Antibody variants against a polyketide cyclase

The target is a polyketide cyclase from Phenylobacterium sp.: MPRRWSPPPMLTPTEQPGAGPSAEVSTTAAASLAQVWAVFVPIDLAQVFPRGSGPIPAVVGTSDQTGPWDVVGSARRVRLADGTSVREAILASAPCDGAPPSGGRARFAYRVDGFTGPLAALTTAAFGEWTFVETAPDRTEITWRYAFTPRSALMAAPLSALIALFWRTYMRRGIENVRRLAEAG

The starting antibody Fv, with its heavy (H:) and light (L:) chains each numbered sequentially, is: VH: QVQLVQSGAEVKKPGSSVKVSCKASGGSFDDSRINWVRQAPGQGLEWMGGILPILDRINYAQKFQGRVTITADKSTSTAYMELSSLRSEDTAVYYCARRYRDPKNPGKYSQVWGQGTTVTVSS VL: QSVLTQPPSASGTPGQRVTISCSGSSSNIRYANVNWYQQLPGTAPKLLIYDNNRRPSGVPDRFSGSKSGTSASLAISGLQSEDEADYYCAALDYRLAGRVFGGGIKLTVL

A model of the two together, with the target as the first chain:
Amino acid sequence: MPRRWSPPPMLTPTEQPGAGPSAEVSTTAAASLAQVWAVFVPIDLAQVFPRGSGPIPAVVGTSDQTGPWDVVGSARRVRLADGTSVREAILASAPCDGAPPSGGRARFAYRVDGFTGPLAALTTAAFGEWTFVETAPDRTEITWRYAFTPRSALMAAPLSALIALFWRTYMRRGIENVRRLAEAG
Amino acid sequence: QVQLVQSGAEVKKPGSSVKVSCKASGGSFDDSRINWVRQAPGQGLEWMGGILPILDRINYAQKFQGRVTITADKSTSTAYMELSSLRSEDTAVYYCARRYRDPKNPGKYSQVWGQGTTVTVSS
Amino acid sequence: QSVLTQPPSASGTPGQRVTISCSGSSSNIRYANVNWYQQLPGTAPKLLIYDNNRRPSGVPDRFSGSKSGTSASLAISGLQSEDEADYYCAALDYRLAGRVFGGGIKLTVL
Repeated sequence: MPRRWSPPPMLTPTEQPGAGPSAEVSTTAAASLAQVWAVFVPIDLAQVFPRGSGPIPAVVGTSDQTGPWDVVGSARRVRLADGTSVREAILASAPCDGAPPSGGRARFAYRVDGFTGPLAALTTAAFGEWTFVETAPDRTEITWRYAFTPRSALMAAPLSALIALFWRTYMRRGIENVRRLAEAG
Repeated sequence: QVQLVQSGAEVKKPGSSVKVSCKASGGSFDDSRINWVRQAPGQGLEWMGGILPILDRINYAQKFQGRVTITADKSTSTAYMELSSLRSEDTAVYYCARRYRDPKNPGKYSQVWGQGTTVTVSS
Repeated sequence: QSVLTQPPSASGTPGQRVTISCSGSSSNIRYANVNWYQQLPGTAPKLLIYDNNRRPSGVPDRFSGSKSGTSASLAISGLQSEDEADYYCAALDYRLAGRVFGGGIKLTVL
């Protein structure tokens, strides 16, 4: 069997979400990219996800953070309202320079794993990606994509159903809270 | 037309509390953050915290965590800042400030400051 | 010590161009917008520049802002005697999760 190349020495700008079940939501903030980024990085997840969506619980807090939340490789545990948790780790943190005129792009990507709740039966990992595109000095397009890696091929359909019924609504609420916080100044 | 009008000057004893009001008029109250900034005599500006009324989201500067309470009453368009356990070094002018979207120039912002509230802490 | 660093004073003569500096870090000025405030003696601060280089209505175009890396600058061209004031830079700091100000700079017009 041919030998695979060694992975890069750092976690992993080449690591991509699988082709598994996914969702994407977008919004446009009446704010500069710099303002959106400055709000996004320190955001309190409990303020973004204060309500659940069906079987998906609200976020109540985070713990065990290993580094600053703008540094690739930093990880933390996200605590959920049903007493379960997941682990997040930063895969990419690429802020724009913030220089006018507009044209900047920013990206934040992360891996989710370590599920202690019922999702562990369906999935081994999930991958989130936020992209930010400044289209005018006071307008930023925000896109959030989320993809699950099914535990097996049989789990793809249940994950797609979870996304369609509950997860997309959860994402929509979250991205709109981020937009509102960014637009507030 | 957009204004912030603050409550009047106060003289307080050490250990007491003060509550400063900031009434907004013009523009939308709920979707703009109201920030509180103080300035001790001869000193610079110091951010104390802020509130976004529509989300009831409050942030406090770490220095004031535990002593400051910021609230808003959406029905009267009034924000409040209460500082407890007052000390002589809390003698300062306390300002509220609010960003608003310029109605004549979409996509632009402006900012209005209250007139300031002088709080003097002395025995 | 202020999170954002400004020199304590600057001076110029009428008609000159003066540049006022503000130094920060990667958790504030590098990736967050910078605002500038003018404070005349005995008055509330007034927003002079927002989002690095934008002017609110009523601010003359002889005031301009810029930033590069972790530093920001306010430039005043055609200096006038009424420009004598204290000037503050400010930005969000995403590690402190709050707003930070420079220590202020007193501009004297000679």

None of these binders has been made or tested, and all structures and binding effects are computed predictions.

1. What happens to the starting design with H:Leu52Trp/L:Tyr94Trp/L:Arg95Gly? H:Leu52 rests on target Leu181 and Ala184. L:Tyr94 covers target Ala38, Val41 and Pro42 and hydrogen-bonds to Asp70, while L:Arg95 meets target Pro68 and forms a salt bridge with Asp70. The combination is predicted to weaken binding greatly, so the start remains the current lead. No reliable bound structure emerges. Added bulk or the missing positive charge could be responsible.

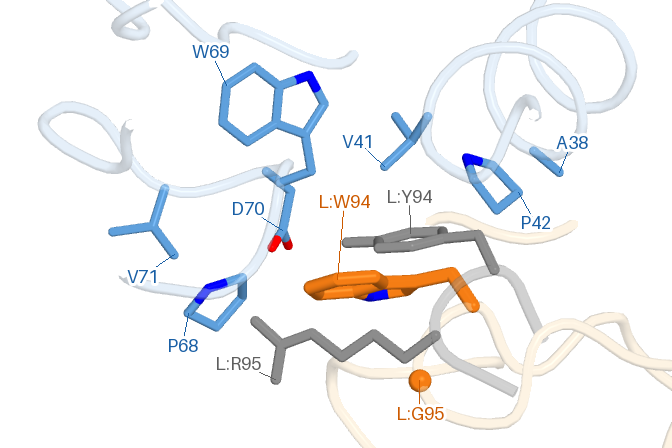
L:Tyr94Trp/L:Arg95Gly laid onto the earlier pose, with old side chains gray, new ones orange, and target residues including Pro42, Pro68 and Asp70 blue. Here and below, any dashes link polar atoms that lie close in one sampled model; the text goes by what most predictions agree on, which may be fewer bonds.

2. How does L:Tyr31Trp/L:Arg95His/L:Arg99Leu fare? L:Tyr31 lies against target Pro95 and Cys96, L:Arg95 pairs with target Asp70, and L:Arg99 hydrogen-bonds to the backbone of target Gly185. Binding is predicted to weaken sharply, and the antibody's placement is uncertain. Both trials so far remove L:Arg95, which suggests that its salt bridge matters, though neither isolates it.

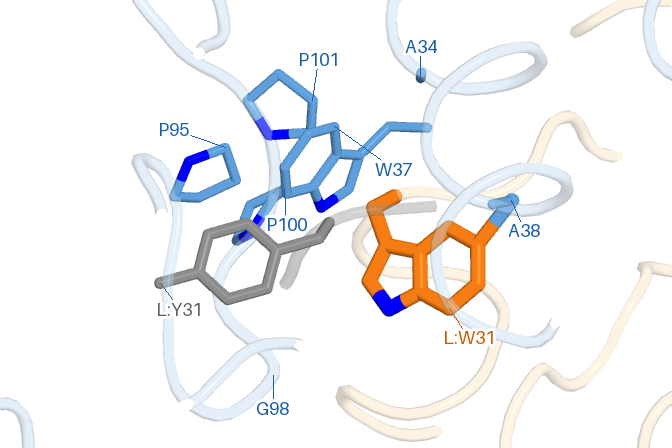
L:Tyr31Trp near target Trp37, Pro95 and Gly98.

3. H:Leu55 sits against target Leu181, so what does H:Leu55Gln do? The change is predicted to weaken binding. Its new contacts cannot be assigned with confidence, but a polar amide is probably a poorer partner than leucine for this hydrophobic spot on a target helix.

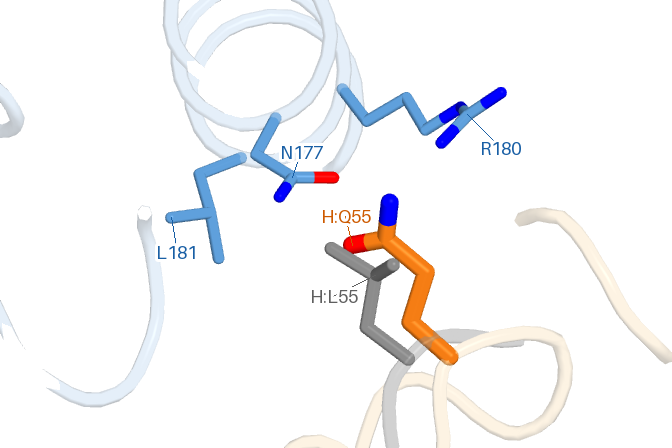
H:Leu55Gln laid onto the earlier pose, beside target Asn177, Arg180 and Leu181.

4. What follows from H:Arg33Tyr/H:Tyr109Arg/L:Tyr94Trp? H:Arg33 leans on target Ala184, H:Tyr109 grazes target Ala30 and Glu183, and L:Tyr94 spans target Ala38, Val41, Pro42 and Asp70. Together the changes are predicted to weaken binding. With no dependable model of the complex, the cost cannot be traced to any one of them.

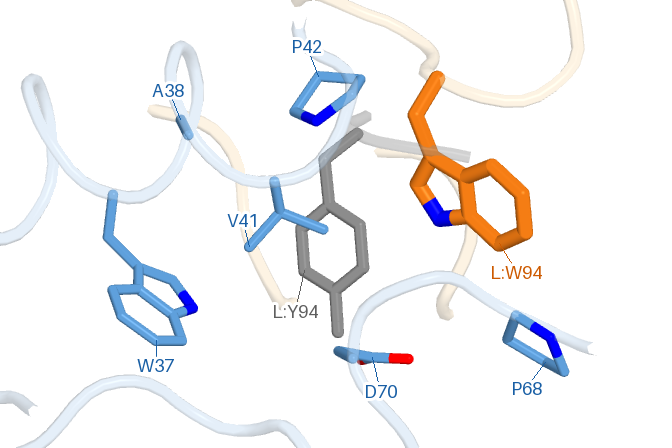
L:Tyr94Trp with target Ala38, Val41, Pro42 and Asp70.

5. What if H:Arg33Trp alone replaces the arginine lying on target Ala184? This is predicted to weaken binding, and the start is still the current lead. The bound arrangement is unresolved, but a rigid indole may fit poorly where a flexible, charged chain is accommodated.

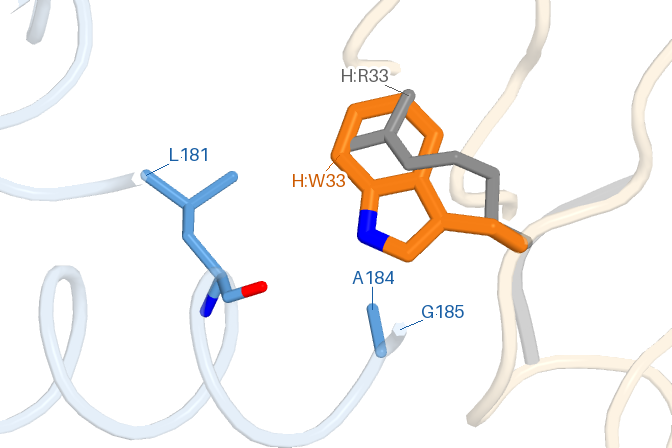
H:Arg33Trp laid onto the earlier pose, near target Leu181, Ala184 and Gly185.

6. What does L:Tyr94Thr do, given that the tyrosine touches target Ala38, Val41 and Pro42 and hydrogen-bonds to Asp70? It is predicted to strengthen binding greatly, and the variant becomes the current lead. Threonine keeps the nonpolar contacts and gives up target Asp70. A compact, branched side chain probably fits this patch more comfortably than a large ring, enough to outweigh a lost hydrogen bond.

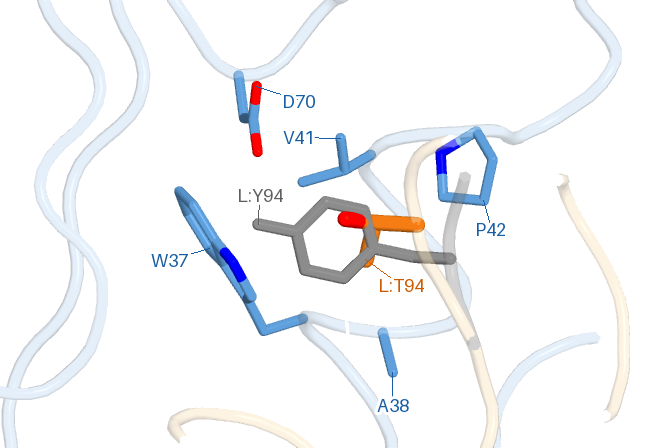
L:Tyr94Thr beside target Ala38, Val41, Pro42 and Asp70.

7. How does the current lead respond to H:Ser32Tyr/H:Arg99Lys/L:Asn33Asp? H:Ser32 brushes target Ala184, H:Arg99 hydrogen-bonds to the backbone of target Glu183 and touches Gly185, and L:Asn33 hydrogen-bonds to target Ser32. The set is predicted to strengthen binding, and all three changes are carried forward. Lysine and aspartate preserve their predecessors' contacts, while tyrosine only skims target Glu183 and Ala184. Elsewhere, H:Leu55 leaves target Arg180 and H:Arg57 leaves target Leu181. Charged aspartate may accept a stronger hydrogen bond, but the contacts do not clearly explain the gain.

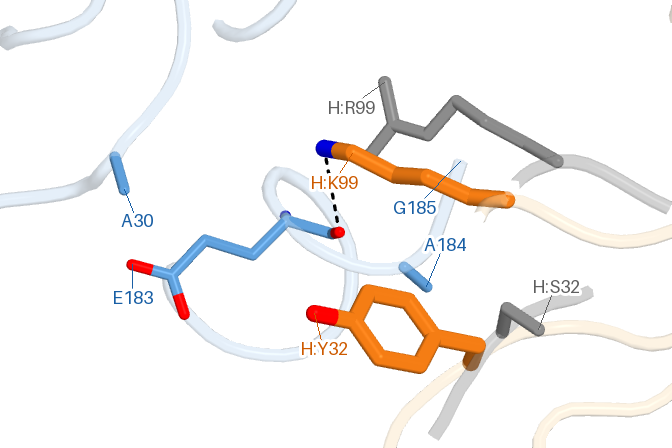
H:Ser32Tyr/H:Arg99Lys near target Glu183, Ala184 and Gly185.

8. L:Ala32 only just reaches target Ala34 and Ala38, so what comes of L:Ala32Phe? Binding is predicted to weaken severely, and alanine stays. The ring contacts target Ala38 and Pro42, and hydrogen bonds form from L:Asp51 to target Gln35 and from L:Arg54 to the backbone of target Pro137. However, L:Arg30 loses its salt bridge to target Asp97, and L:Tyr31 trades target Pro95 and Asp97 for Gly98. The bulk seems to pry its neighbours out of position on that target loop.

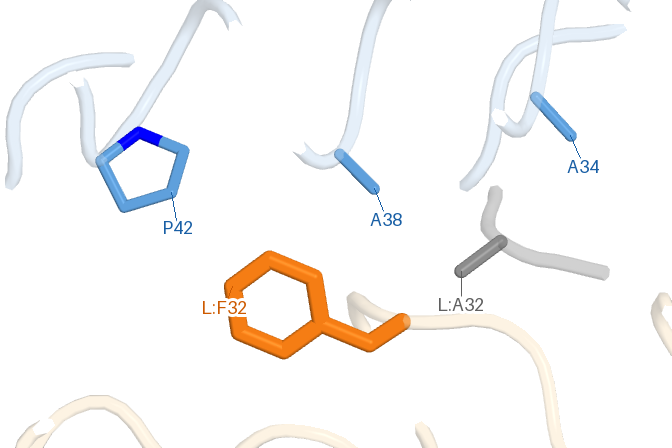
L:Ala32Phe with target Ala34, Ala38 and Pro42.

9. What is the effect of H:Arg33Met/H:Asn59Thr/L:Thr94Arg? H:Arg33 rests on target Ala184, shares a backbone hydrogen bond with it, and also bonds to the backbone of target Gly185. H:Asn59 grazes target Gln47, and L:Thr94 covers target Ala38, Val41 and Pro42. The trio is predicted to weaken binding greatly. Methionine keeps only the bond to Ala184, and H:Thr59 has no lasting contact. L:Arg94 gains a salt bridge to target Asp70 but leaves Ala38, while L:Arg30 loses target Asp97. The scattered losses may outweigh the new charge pair.

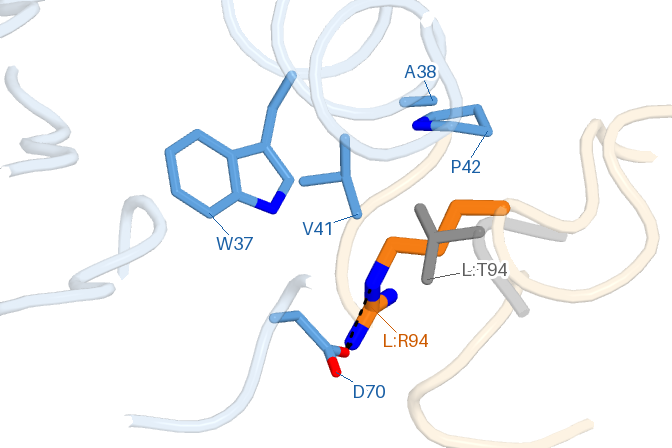
L:Thr94Arg near target Ala38, Val41, Pro42 and Asp70.

10. What about H:Arg33Pro/H:Arg57Thr/H:Arg101Tyr? H:Arg33 engages target Ala184 and Gly185, H:Arg57 lies along target Ala46 and Gln47, and H:Arg101 forms a salt bridge with target Asp138. These changes are predicted to weaken binding by a wide margin, and they yield no trustworthy complex. Proline is a plausible suspect, since it lacks an amide hydrogen and constrains the backbone where it bonds to target Ala184, but it is not tried alone.

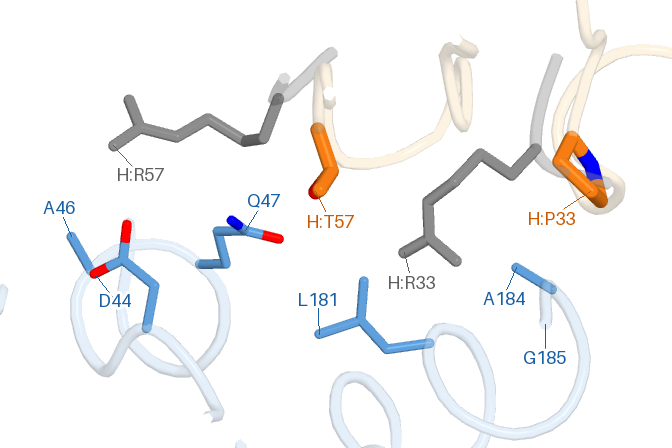
H:Arg33Pro/H:Arg57Thr with target Ala46, Gln47, Ala184 and Gly185.

11. L:Tyr31 lies against target Pro95, Cys96 and Asp97, so what happens when L:Tyr31Phe removes its hydroxyl? Predicted binding is essentially unchanged, and the current lead keeps tyrosine. Phenylalanine touches the same residues, and H:Asn59 picks up a hydrogen bond to target Gln47. The ring appears to supply what this position contributes.

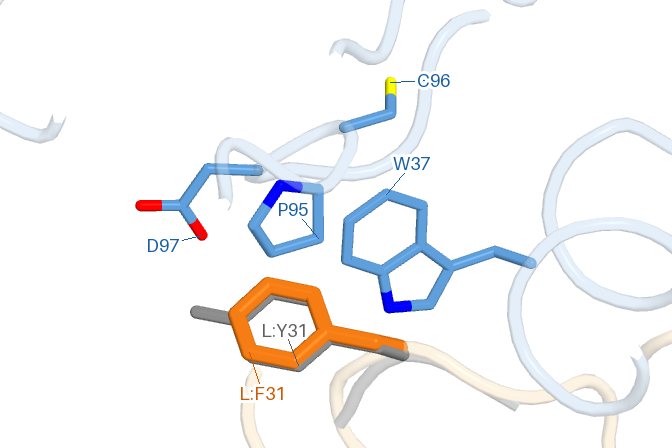
L:Tyr31Phe beside target Pro95, Cys96 and Asp97.

12. How does H:Ile54Leu/H:Arg101Gly/L:Arg30Lys compare? H:Ile54 touches target Arg180, while H:Arg101 and L:Arg30 form salt bridges with target Asp138 and Asp97, respectively. Binding is predicted to stay about the same, and the changes are set aside. Leucine still meets Arg180 and H:Tyr32 settles onto target Ala184, but neither glycine nor lysine holds a contact. Both salt bridges seem dispensable, perhaps because water competes well for those loop charges.

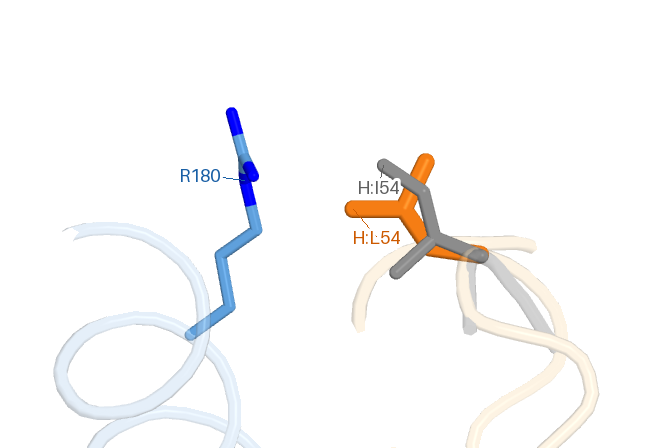
H:Ile54Leu next to target Arg180.

13. Where does H:Arg33Ser/H:Arg57Lys/L:Thr94Asp take the design? H:Arg33 meets target Ala184 and Gly185, H:Arg57 meets target Ala46 and Gln47, and L:Thr94 sits on target Ala38, Val41 and Pro42. The combination is predicted to weaken binding sharply. Serine retains only the backbone bond to Ala184, lysine moves to target Leu181, and aspartate makes no stable contact. The antibody shifts, losing contacts with target Pro95, Asp97 and Gly185. A carboxylate facing a nonpolar patch near target Asp70 is likely unfavorable, though all three changes may contribute.

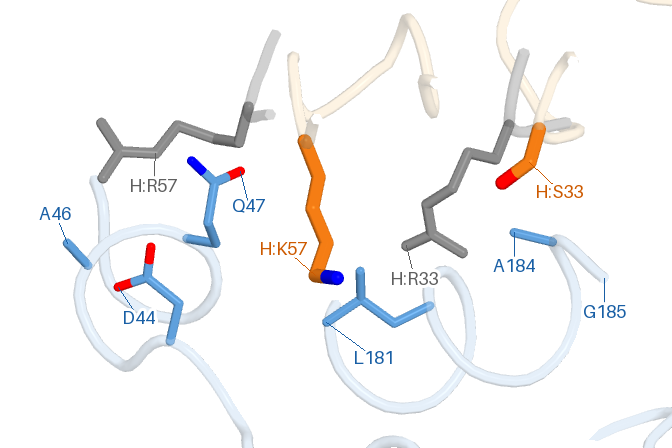
H:Arg33Ser/H:Arg57Lys near target Gln47, Leu181 and Ala184.

14. What results from H:Arg57Leu/H:Asn59Leu/H:Arg101His? H:Arg57 contacts target Ala46 and Gln47, H:Asn59 lightly touches that glutamine, and H:Arg101 pairs with target Asp138. Predicted binding hardly moves, so the current lead stands. H:Leu57 reaches target Gln47 and Leu181, while the other new residues have no consistent partner. H:Leu55 swaps target Leu181 for Arg180, H:Arg33 loses its bond to target Gly185, and L:Asp51 is no longer near the like charge of target Asp138. Gains and losses may cancel.

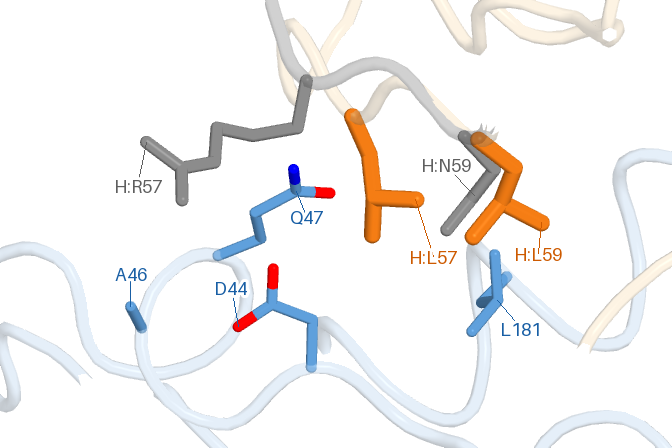
H:Arg57Leu/H:Asn59Leu with target Ala46, Gln47 and Leu181.

15. What does H:Arg57Ala do, replacing the arginine along target Ala46 and Gln47? The change is predicted to strengthen binding and joins the current lead. Alanine still touches Gln47 and H:Leu55 regains target Arg180, although H:Arg33 loses its bond to target Gly185. Trimming a long, charged side chain may let this heavy-chain loop sit more closely against the target helix.

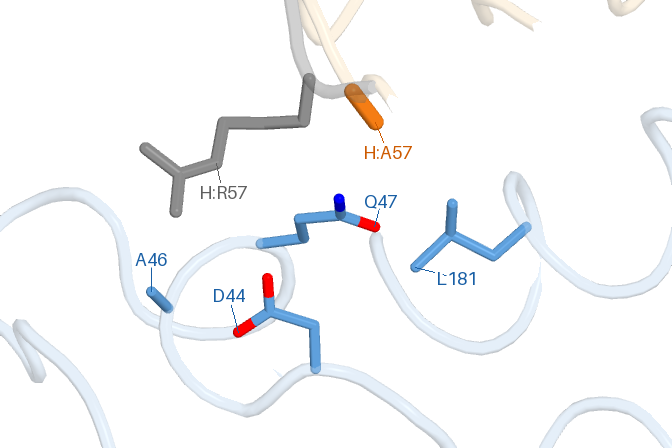
H:Arg57Ala beside target Ala46, Gln47 and Leu181.

The best design overall carries H:Ser32Tyr/H:Arg57Ala/H:Arg99Lys/L:Asn33Asp/L:Tyr94Thr and is predicted to bind far more strongly than the start, with a confidently modelled interface: VH: QVQLVQSGAEVKKPGSSVKVSCKASGGSFDDYRINWVRQAPGQGLEWMGGILPILDAINYAQKFQGRVTITADKSTSTAYMELSSLRSEDTAVYYCARKYRDPKNPGKYSQVWGQGTTVTVSS VL: QSVLTQPPSASGTPGQRVTISCSGSSSNIRYADVNWYQQLPGTAPKLLIYDNNRRPSGVPDRFSGSKSGTSASLAISGLQSEDEADYYCAALDTRLAGRVFGGGIKLTVL

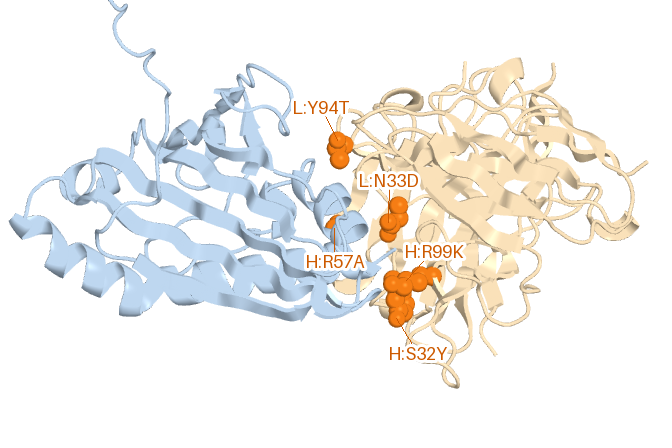
The whole final complex, with the target pale blue, the binder pale orange and side chains that differ from the start as orange spheres.

What, then, does this target want from a binder? Along the target helix bearing Asn177, Arg180, Leu181 and Ala184, the predictions favor aliphatic side chains at H:52, H:54 and H:55, with a small alanine at H:57 beside target Gln47. They also favor keeping H:Arg33 against target Ala184. Every variant replacing it fares worse, although only tryptophan is tried alone. H:Tyr32 on target Ala184, H:Lys99 at the backbone of target Glu183 and L:Asp33 at target Ser32 are supported as a group.

On the light chain, the predictions favor compact threonine at L:94 against target Ala38, Val41 and Pro42, and accept either tyrosine or phenylalanine at L:31 against target Pro95. The salt bridge from L:Arg95 to target Asp70 is probably worth keeping, whereas those to target Asp97 and Asp138 appear optional. The changes to avoid are bulky rings at L:32 or H:33, a polar glutamine at H:55, and large rings or, less certainly, charges at L:94. In these models, a side chain's fit seems to matter more than the extra contacts it can reach.